# Mutating a nanobody against a DUF2786 protein

The target was a DUF2786 domain-containing protein from Rhodobacterales: MPDEAKIAELSQAIATLGPKVDPSEARRAARIAVEYPRRLAMEYGVTDPPIIHNMKVNSGLRPRGLCWHWARDMAARLNQEDFQTLELHHSIANADTTFRIEHSSIVISAQGNNMYDGLILDPWRYGGALYWGAPLQDTSYKWRPRQEVWDYKRELRAGLNPAPL

The starting nanobody, numbered sequentially along its chain, was: EVQLVESGGGLVQPGGSLRLSCAASGRTDSILILGWFRQAPGKGRELVASITVFDGYKYYPDSVEGRFTISRDNAKRMVYLQMNSLRAEDTAVYYCAAYAETGGGGSTIYWGQGTQVTVSS

Predicted complex (target, then binder):
């Protein structure tokens, strides 16, 4: 699917996140979300499947491109837009899953809504080709708010027995 | 913590073969990728093979594609590197490596001590 078609589809999805979402903000967010990961992939030197790239980053063969690098860079770029009708959330999946990497991504929602009413914007999963969709419909990852995951981990390190995620 | 112990290095003639072995122990449930790196004198380490634990995906750089094969025995917690058609430029210390998740949401590489492979007539 060409990027302009992806942008148009995502723009419509973002615009329908709430009745007060500004269509011009939705179009700007969609364009950035589709195009900026392409630029990041070049800057990170992505030429491999994403998890192999992670290994190369941690071994010093690539400068950047871990899951949380993508999430941080995406959030930073989108935050430059100072959206008034949209809001970003940080999410984490697989924080308590063996044999799967912990995965970080951002969610865009209508201003004031929680992350479960938004759309995951995952630039890492396909190496700079954006995946987006409803968080609860993602069959690959069970997304949770980042703060919930951080609270869970803090309790584990303190010797408490927190409820599973 | 993950511990890795390599074996199988040695002296071999050009065109020959060797099989490297790596035994993994400790918190092996945290391992995401097992792999082999090599380091020739005066050079940086380079990845020569890896296998992803979740789906078994294997990766090789062009320099060894078709000559090296990584495999894994999950029951024995072993990973192997079959090296065929060896060349002088394959001479290096070979390291087993495990890319593993840490408890803080990050990841790290664990390294074995290395095994010397020398390809010489």
């Amino acid at each position: 699917m060409p990027d302009e078609a992806k942008i148009a589809e995502l723009s419509q999805a973002i615009a329908t996140l709430g009745p007060k979402v500004d269509p011009s903000e939705a179009r700007r967010a969609a364009r950035i979300a589709v195009e900026y990961p392409r630029r990041l992939a070049m800057e990170y030197g992505v030429t491999d499947p994403p998890i192999i790239h992670n290994m190369k980053v941690n071994s010093g063969l690539r400068p950047r491109g871990l899951c949380w690098h993508w999430a941080r860079d995406m959030a930073a770029r989108l935050n430059q837009e100072d959206f008034q009708t949209l809001e970003l959330h940080h999410s984490i999946a697989n924080a308590d899953t063996t044999f799967r990497i912990e995965h970080s991504s951002i969610v865009i929602s209508a201003q004031g809504n929680n992350m479960y009413d938004g759309l995951i914007l995952d630039p890492w999963r396909y190496g700079g080709a954006l995946y987006w969709g409803a968080p609860l419909q993602d069959t690959s990852y069970k997304w949770r708010p980042r703060q919930e995951v951080w609270d869970y981990k803090r309790e584990l390190r303190a010797g408490l027995n927190p409820a599973p995620l | 913590e993950v511990q890795l112990v390599e074996s199988g290095g040695g002296l071999v003639q050009p065109g020959g073969s060797l099989r490297l072995s790596c035994a993994a122990s400790g918190r092996t449930d945290s391992i995401l990728i097992l792999g082999w790196f090599r380091q020739a004198p005066g050079k940086g380490r380079e990845l020569v093979a890896s296998i992803t634990v979740f789906d078994g995906y294997k990766y090789y750089p062009d320099s060894v594609e078709g000559r090296f094969t990584i495999s894994r025995d999950n029951a024995k917690r072993m990973v192997y590197l079959q090296m065929n058609s060896l060349r002088a430029e394959d001479t290096a210390v070979y390291y087993c490596a495990a890319y593993a998740e840490t408890g803080g949401g990050g990841s790290t590489i664990y390294w074995g001590q290395g095994t010397q492979v020398t390809v010489s007539s």

All structures and changes in binding were predicted by computation, and none was measured.

## Round 1: I33P+S107F+T108N

I33P+S107F+T108N was predicted to be harmful. In the starting design, our first parent, binder Ile33 lay against target Ile51 and Met55, while binder Ser107 hydrogen-bonded to target Asn58, which binder Thr108 only grazed. The variant could not be placed reliably. Losing the serine hydroxyl or constraining the backbone with proline may have been responsible.

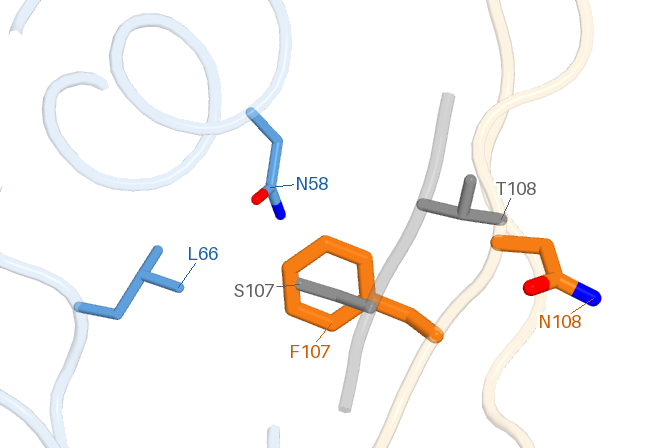
S107F+T108N overlaid on the parent's pose, with old side chains gray, new ones orange, and target Asn58 and Leu66 blue. Here and below, any dashes link polar atoms that lie close in one sampled model; the description keeps to bonds found in a majority of the models.

## Round 2: L32Y+E101L

L32Y+E101L gave a predicted loss. Binder Leu32 had nestled against target Phe99, Arg100 and Ile101, and binder Glu101 had sat near the like-charged target Glu102. Any relief from removing that charge was evidently outweighed, but an uncertain pose left the cause open.

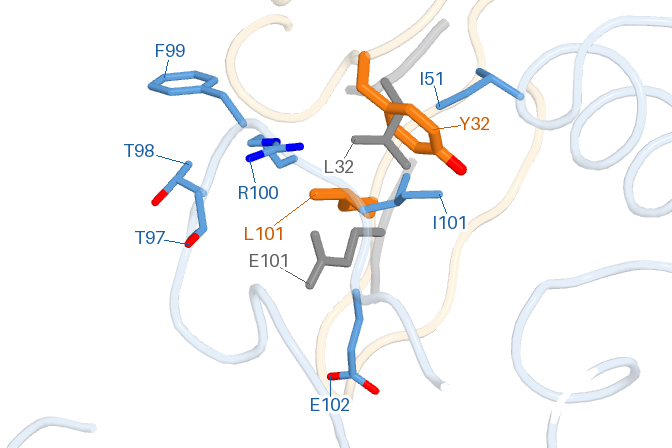
L32Y+E101L near target Phe99, Arg100, Ile101 and Glu102.

## Round 3: S50M

S50M was inferior by the score. Binder Ser50, in CDR2, had just brushed target Ile52 and Met55. No dependable pose emerged for the variant, perhaps because there was too little room for methionine.

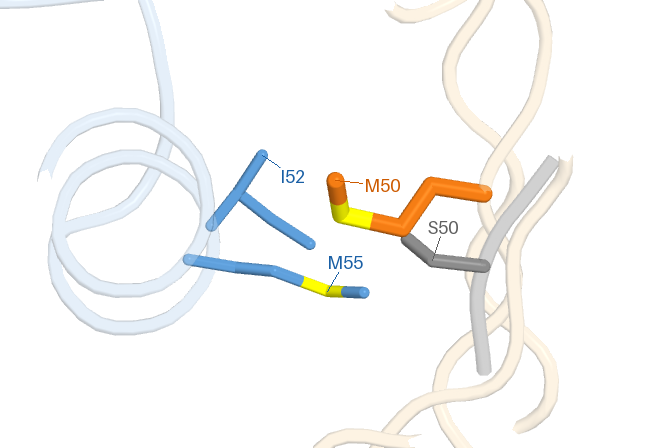
S50M beside target Ile52 and Met55.

## Round 4: Y99N+E101P

Y99N+E101P brought a predicted loss. Binder Tyr99, in CDR3, had rested on target Asn54, Met55 and Asn58, hydrogen-bonding to the last. The new placement was unclear, and either the missing ring or a loop stiffened by proline could have mattered.

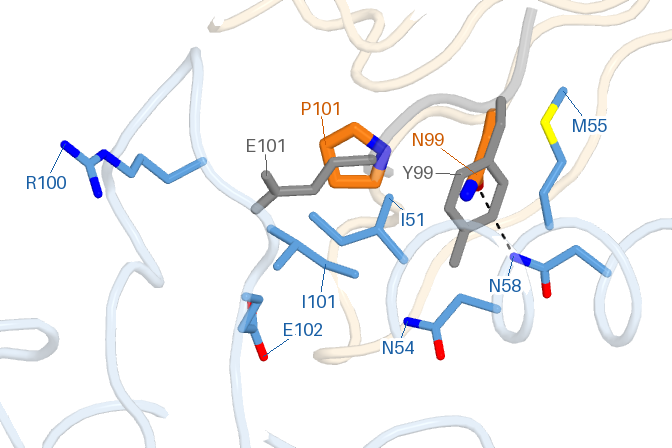
Y99N+E101P with target Asn54, Met55, Asn58 and Glu102.

## Round 5: Y57R

Y57R was predicted to be harmless, and the parent stayed. Binder Tyr57 had leaned on target Pro49, whereas arginine found no lasting partner. That ring contact therefore seemed dispensable.

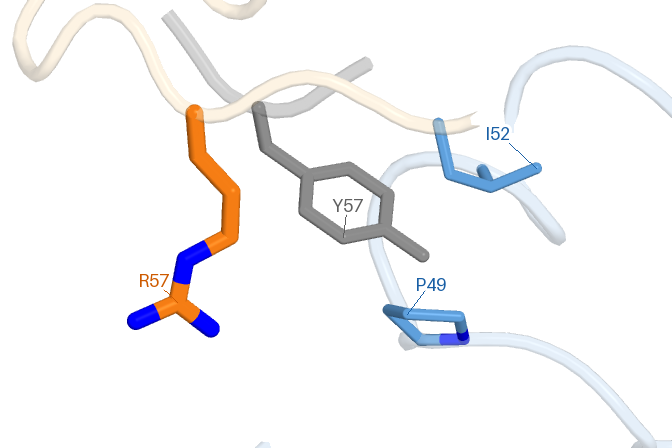
Y57R near target Pro49 and Ile52.

## Round 6: F54I+Y99H+S107T

F54I+Y99H+S107T came out about level by the score and was not kept. Each replacement did its predecessor's job. Binder Ile54 still met target Arg100, binder His99 kept tyrosine's contacts, including the hydrogen bond to target Asn58, and binder Thr107 bonded to that same asparagine.

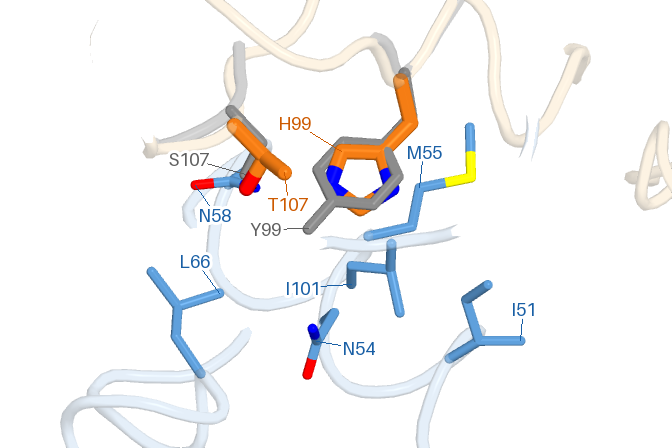
Y99H+S107T with target Asn54, Met55 and Asn58.

## Round 7: E101K

E101K produced a large predicted gain and became the parent. Where glutamate had faced a like charge, binder Lys101 lay against target Glu102 and hydrogen-bonded to the backbone of target Asn94, Thr97 and Arg100. Lysine's ammonium group suits exposed carbonyl oxygens, so this single mutation probably both removed a repulsion and anchored CDR3 to the target loop.

Elsewhere, binder Leu47 reached target Met55, and the backbones of binder Gly104 and Ser107 gained hydrogen bonds to target Lys153 and Asn58, respectively.

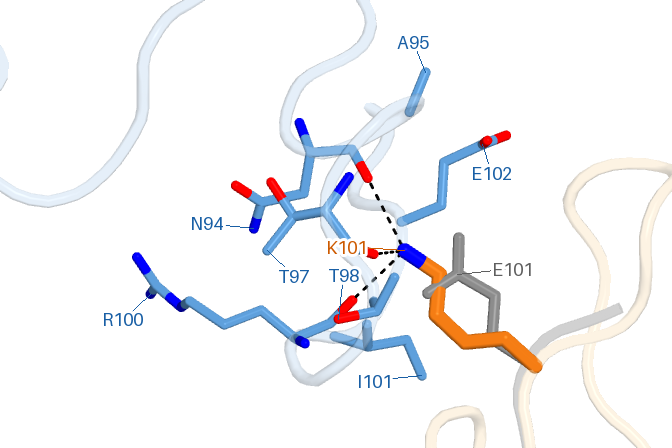
E101K among target Asn94, Thr97, Arg100 and Glu102.

## Round 8: F54A+Y99H+K101E

F54A+Y99H+K101E was far inferior by the score, and its pose was unreliable. It removed the binder Phe54 ring from target Phe99 and Arg100 and turned the anchoring lysine back into an acid. Histidine had been tolerated earlier, so the reversal was the likeliest cause, though alanine may have contributed.

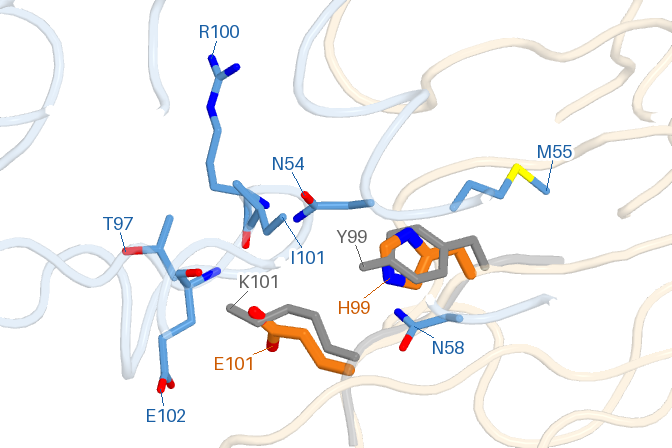
Y99H+K101E with target Met55, Asn58, Thr97 and Glu102.

## Round 9: I109K

I109K was predicted to be very harmful. Binder Ile109 had sat against target Ser59, and with lysine there the complex could not be modelled with confidence. A charge was probably costly in a spot where a nonpolar side chain had covered the target helix.

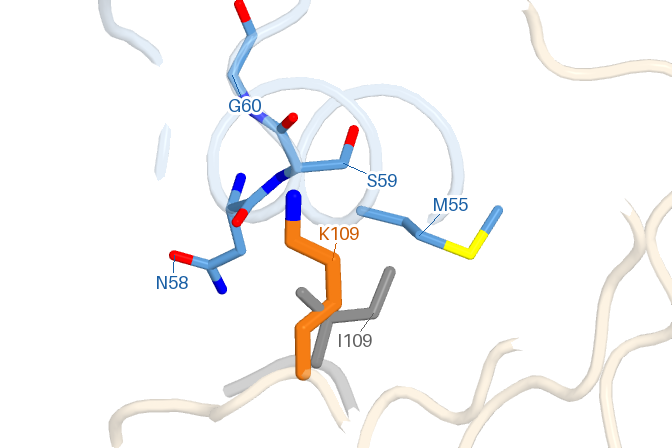
I109K overlaid on the parent's pose, beside target Met55, Asn58 and Ser59.

## Round 10: L32M+Y99D

L32M+Y99D was far superior by the score, and both mutations were carried forward. Binder Met32 kept leucine's contacts with target Phe99, Arg100 and Ile101. Binder Asp99 gave up tyrosine's packing but retained the hydrogen bond to target Asn58. Binder Leu47 left target Met55, and binder Ser107 lost its backbone bond.

These contacts did not explain the gain, and neither mutation was tested alone.

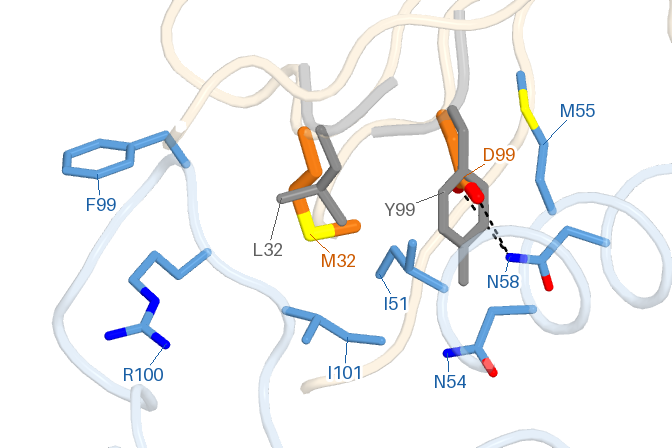
L32M+Y99D with target Asn58, Phe99, Arg100 and Ile101.

## Round 11: T52I

T52I made essentially no predicted difference and was set aside. Binder residue 52 touched target Ile51 as either threonine or isoleucine, suggesting that a more hydrophobic side chain had little to add.

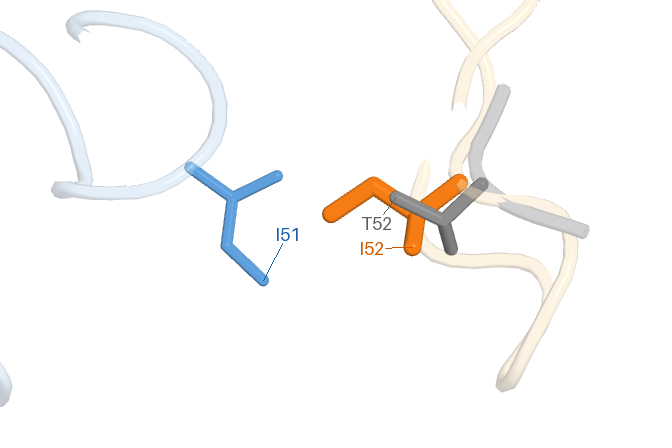
T52I beside target Ile51.

## Round 12: D29N+F54L+I109L

D29N+F54L+I109L led to a predicted loss. Binder residue 29 lost its backbone hydrogen bond to target Thr98, and binder Leu54 held target Arg100 but no longer reached target Phe99. Binder Leu109 preserved the contacts with target Met55, Asn58 and Ser59. The blame could not be assigned to any one mutation.

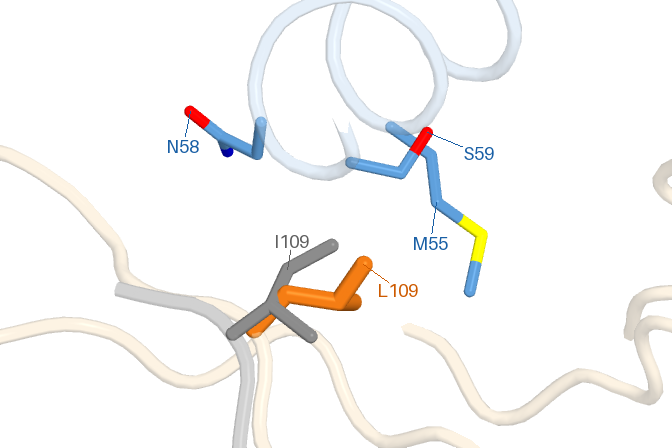
I109L against target Met55, Asn58 and Ser59.

## Round 13: D29F+G35T+G56D

D29F+G35T+G56D was predicted to be helpful, and all three entered the parent. Binder Phe29 gave up the backbone bond to target Thr98 and only skimmed that loop, while binder Asp56, like the glycine before it, had no stable partner. Binder Thr35 pressed against target Met55, which glycine had hardly reached. Filling that space was a plausible source of the gain, although it was never isolated.

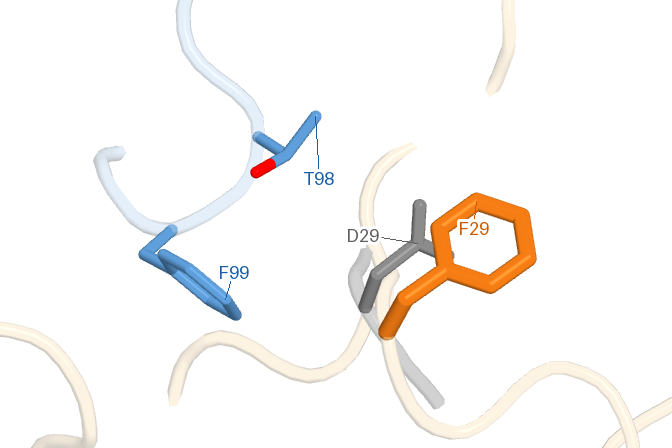
D29F near target Thr98 and Phe99.

## Round 14: K101M

K101M caused a large predicted loss. Methionine resembles lysine in length but cannot donate its hydrogen bonds, and it lay against target Ile51, Asn54, Met55 and Ile101 instead of bonding to the loop backbone. The bonds from binder Gly104 to target Lys153 and binder Ser107 to target Asn58 also vanished. New hydrophobic contact apparently could not replace the polar anchor.

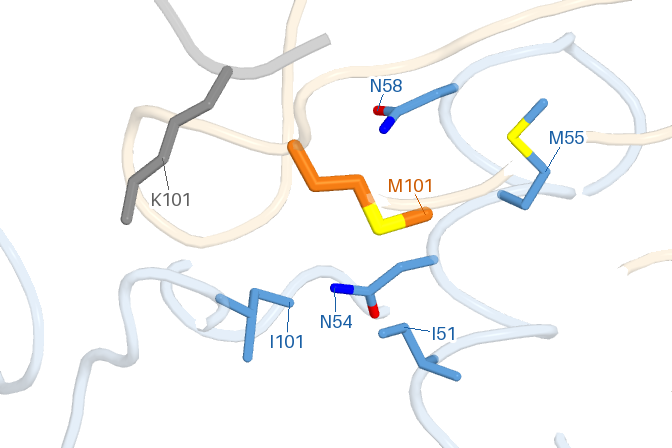
K101M with the parent overlaid on the new pose, near target Ile51, Asn54, Met55 and Ile101.

## Round 15: F54M+A97I

By the score, F54M+A97I was far inferior. Local contacts offered no explanation, since binder Met54 still met target Phe99 and Arg100, and binder residue 97 still only grazed target Met55. Elsewhere, however, binder Phe37, Leu47 and Ile109 lost touch with target Met55, Lys56 and Ser59, respectively. The bulkier isoleucine may have shifted that face of the nanobody.

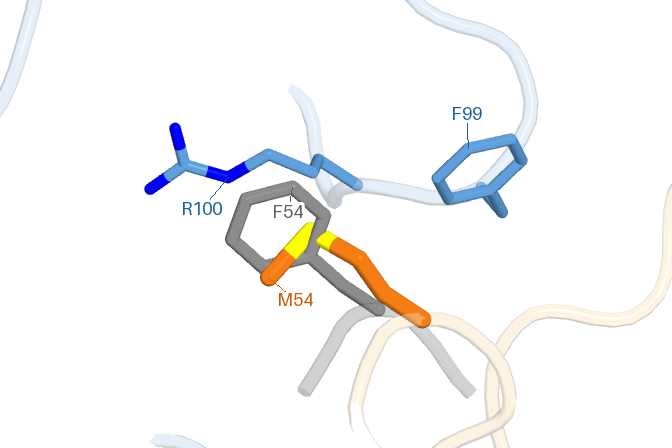
F54M beside target Phe99 and Arg100.

## Round 16: I33R+D99E

I33R+D99E was predicted to be strongly harmful, although the contacts changed little. Binder Arg33 still lay on target Ile51 and Met55, and binder Glu99 still touched target Met55 and bonded to target Asn58. Binder Lys101 gained a bond to target Thr97, while binder Ile109 left target Ser59. Burying arginine's charge on a hydrophobic patch was one plausible cost, and the longer acid was another.

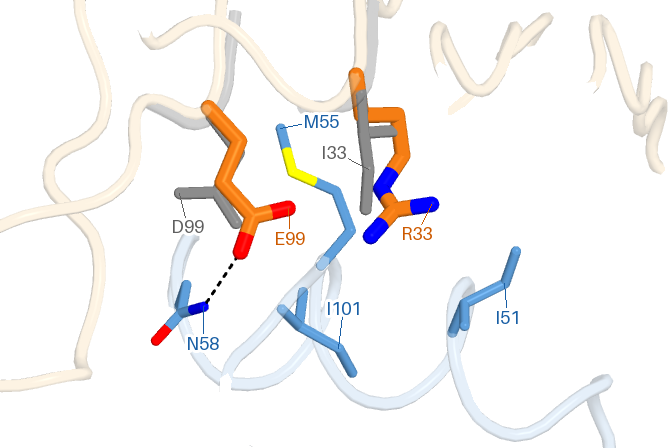
I33R+D99E with target Ile51, Met55 and Asn58.

## Round 17: F54I+K101Y

With F54I+K101Y came a large predicted loss. Binder Tyr101 only brushed target Ala95 and Thr98, making none of lysine's backbone bonds. Binder Ile54 lost target Phe99, and binder Met32 lost target Phe99 and Arg100, although binder Tyr59 gained packing against target Asp48. Since F54I had been tolerated in round 6, the lysine's removal was the stronger suspect.

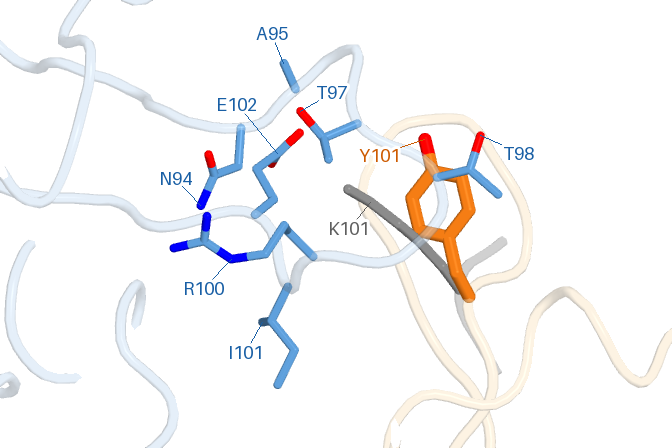
K101Y among target Asn94, Ala95, Thr97, Thr98 and Arg100.

## Round 18: K101R+G105P

K101R+G105P was inferior by the score. Binder Arg101 kept the positive charge but bonded to target Asn58 instead of the loop backbone. Binder residue 105, previously just grazing target Glu102 and Lys153, settled on target Trp68, and binder Gly103 formed backbone bonds with target Cys67 and Trp68. Binder Gly104 and Ser107 lost their hydrogen bonds. Charge alone seemed insufficient, though proline may itself have redirected CDR3.

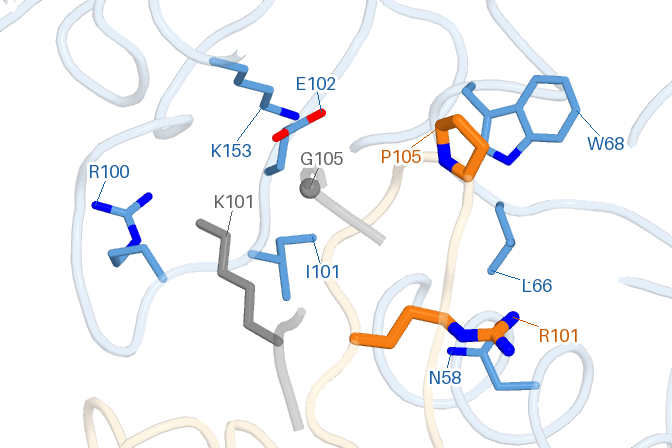
K101R+G105P with target Asn58, Trp68, Glu102 and Lys153.

## D29F+L32M+G35T+G56D+Y99D+E101K

The best design was the parent from round 13, which also carried the mutations of rounds 7 and 10. It was far superior to the start by the score, and its interface was predicted with confidence.

Its sequence was: EVQLVESGGGLVQPGGSLRLSCAASGRTFSIMILTWFRQAPGKGRELVASITVFDDYKYYPDSVEGRFTISRDNAKRMVYLQMNSLRAEDTAVYYCAADAKTGGGGSTIYWGQGTQVTVSS

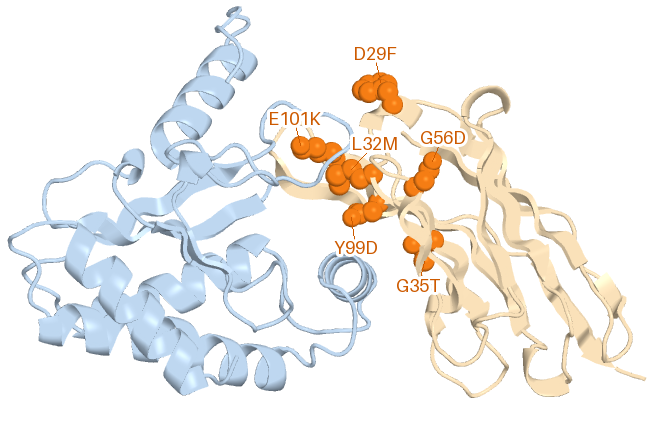
The final complex, with the target pale blue, the binder pale orange and the side chains that differ from the start as orange spheres.

So what did this target want? Most clearly, the predictions favored lysine at binder position 101, donating hydrogen bonds to the backbone of target Asn94, Thr97 and Arg100. Nearby, they favored hydrophobic side chains, with binder Met32, Val53 and Phe54 gathered around target Phe99.

On the helix, the favored design surrounded target Met55 with binder Ile33, Thr35, Phe37 and Ile109. Short polar side chains, binder Asp99 and Ser107, bonded to target Asn58, while binder Tyr59 and the Gly104 backbone bonded to target Asp48 and Lys153, respectively.

In the binder, the predictions argued against glutamate or methionine at 101, lysine at 109 and methionine at 50. Proline or arginine at 33 and extra bulk at 97 also looked risky, though these were tried only alongside other mutations.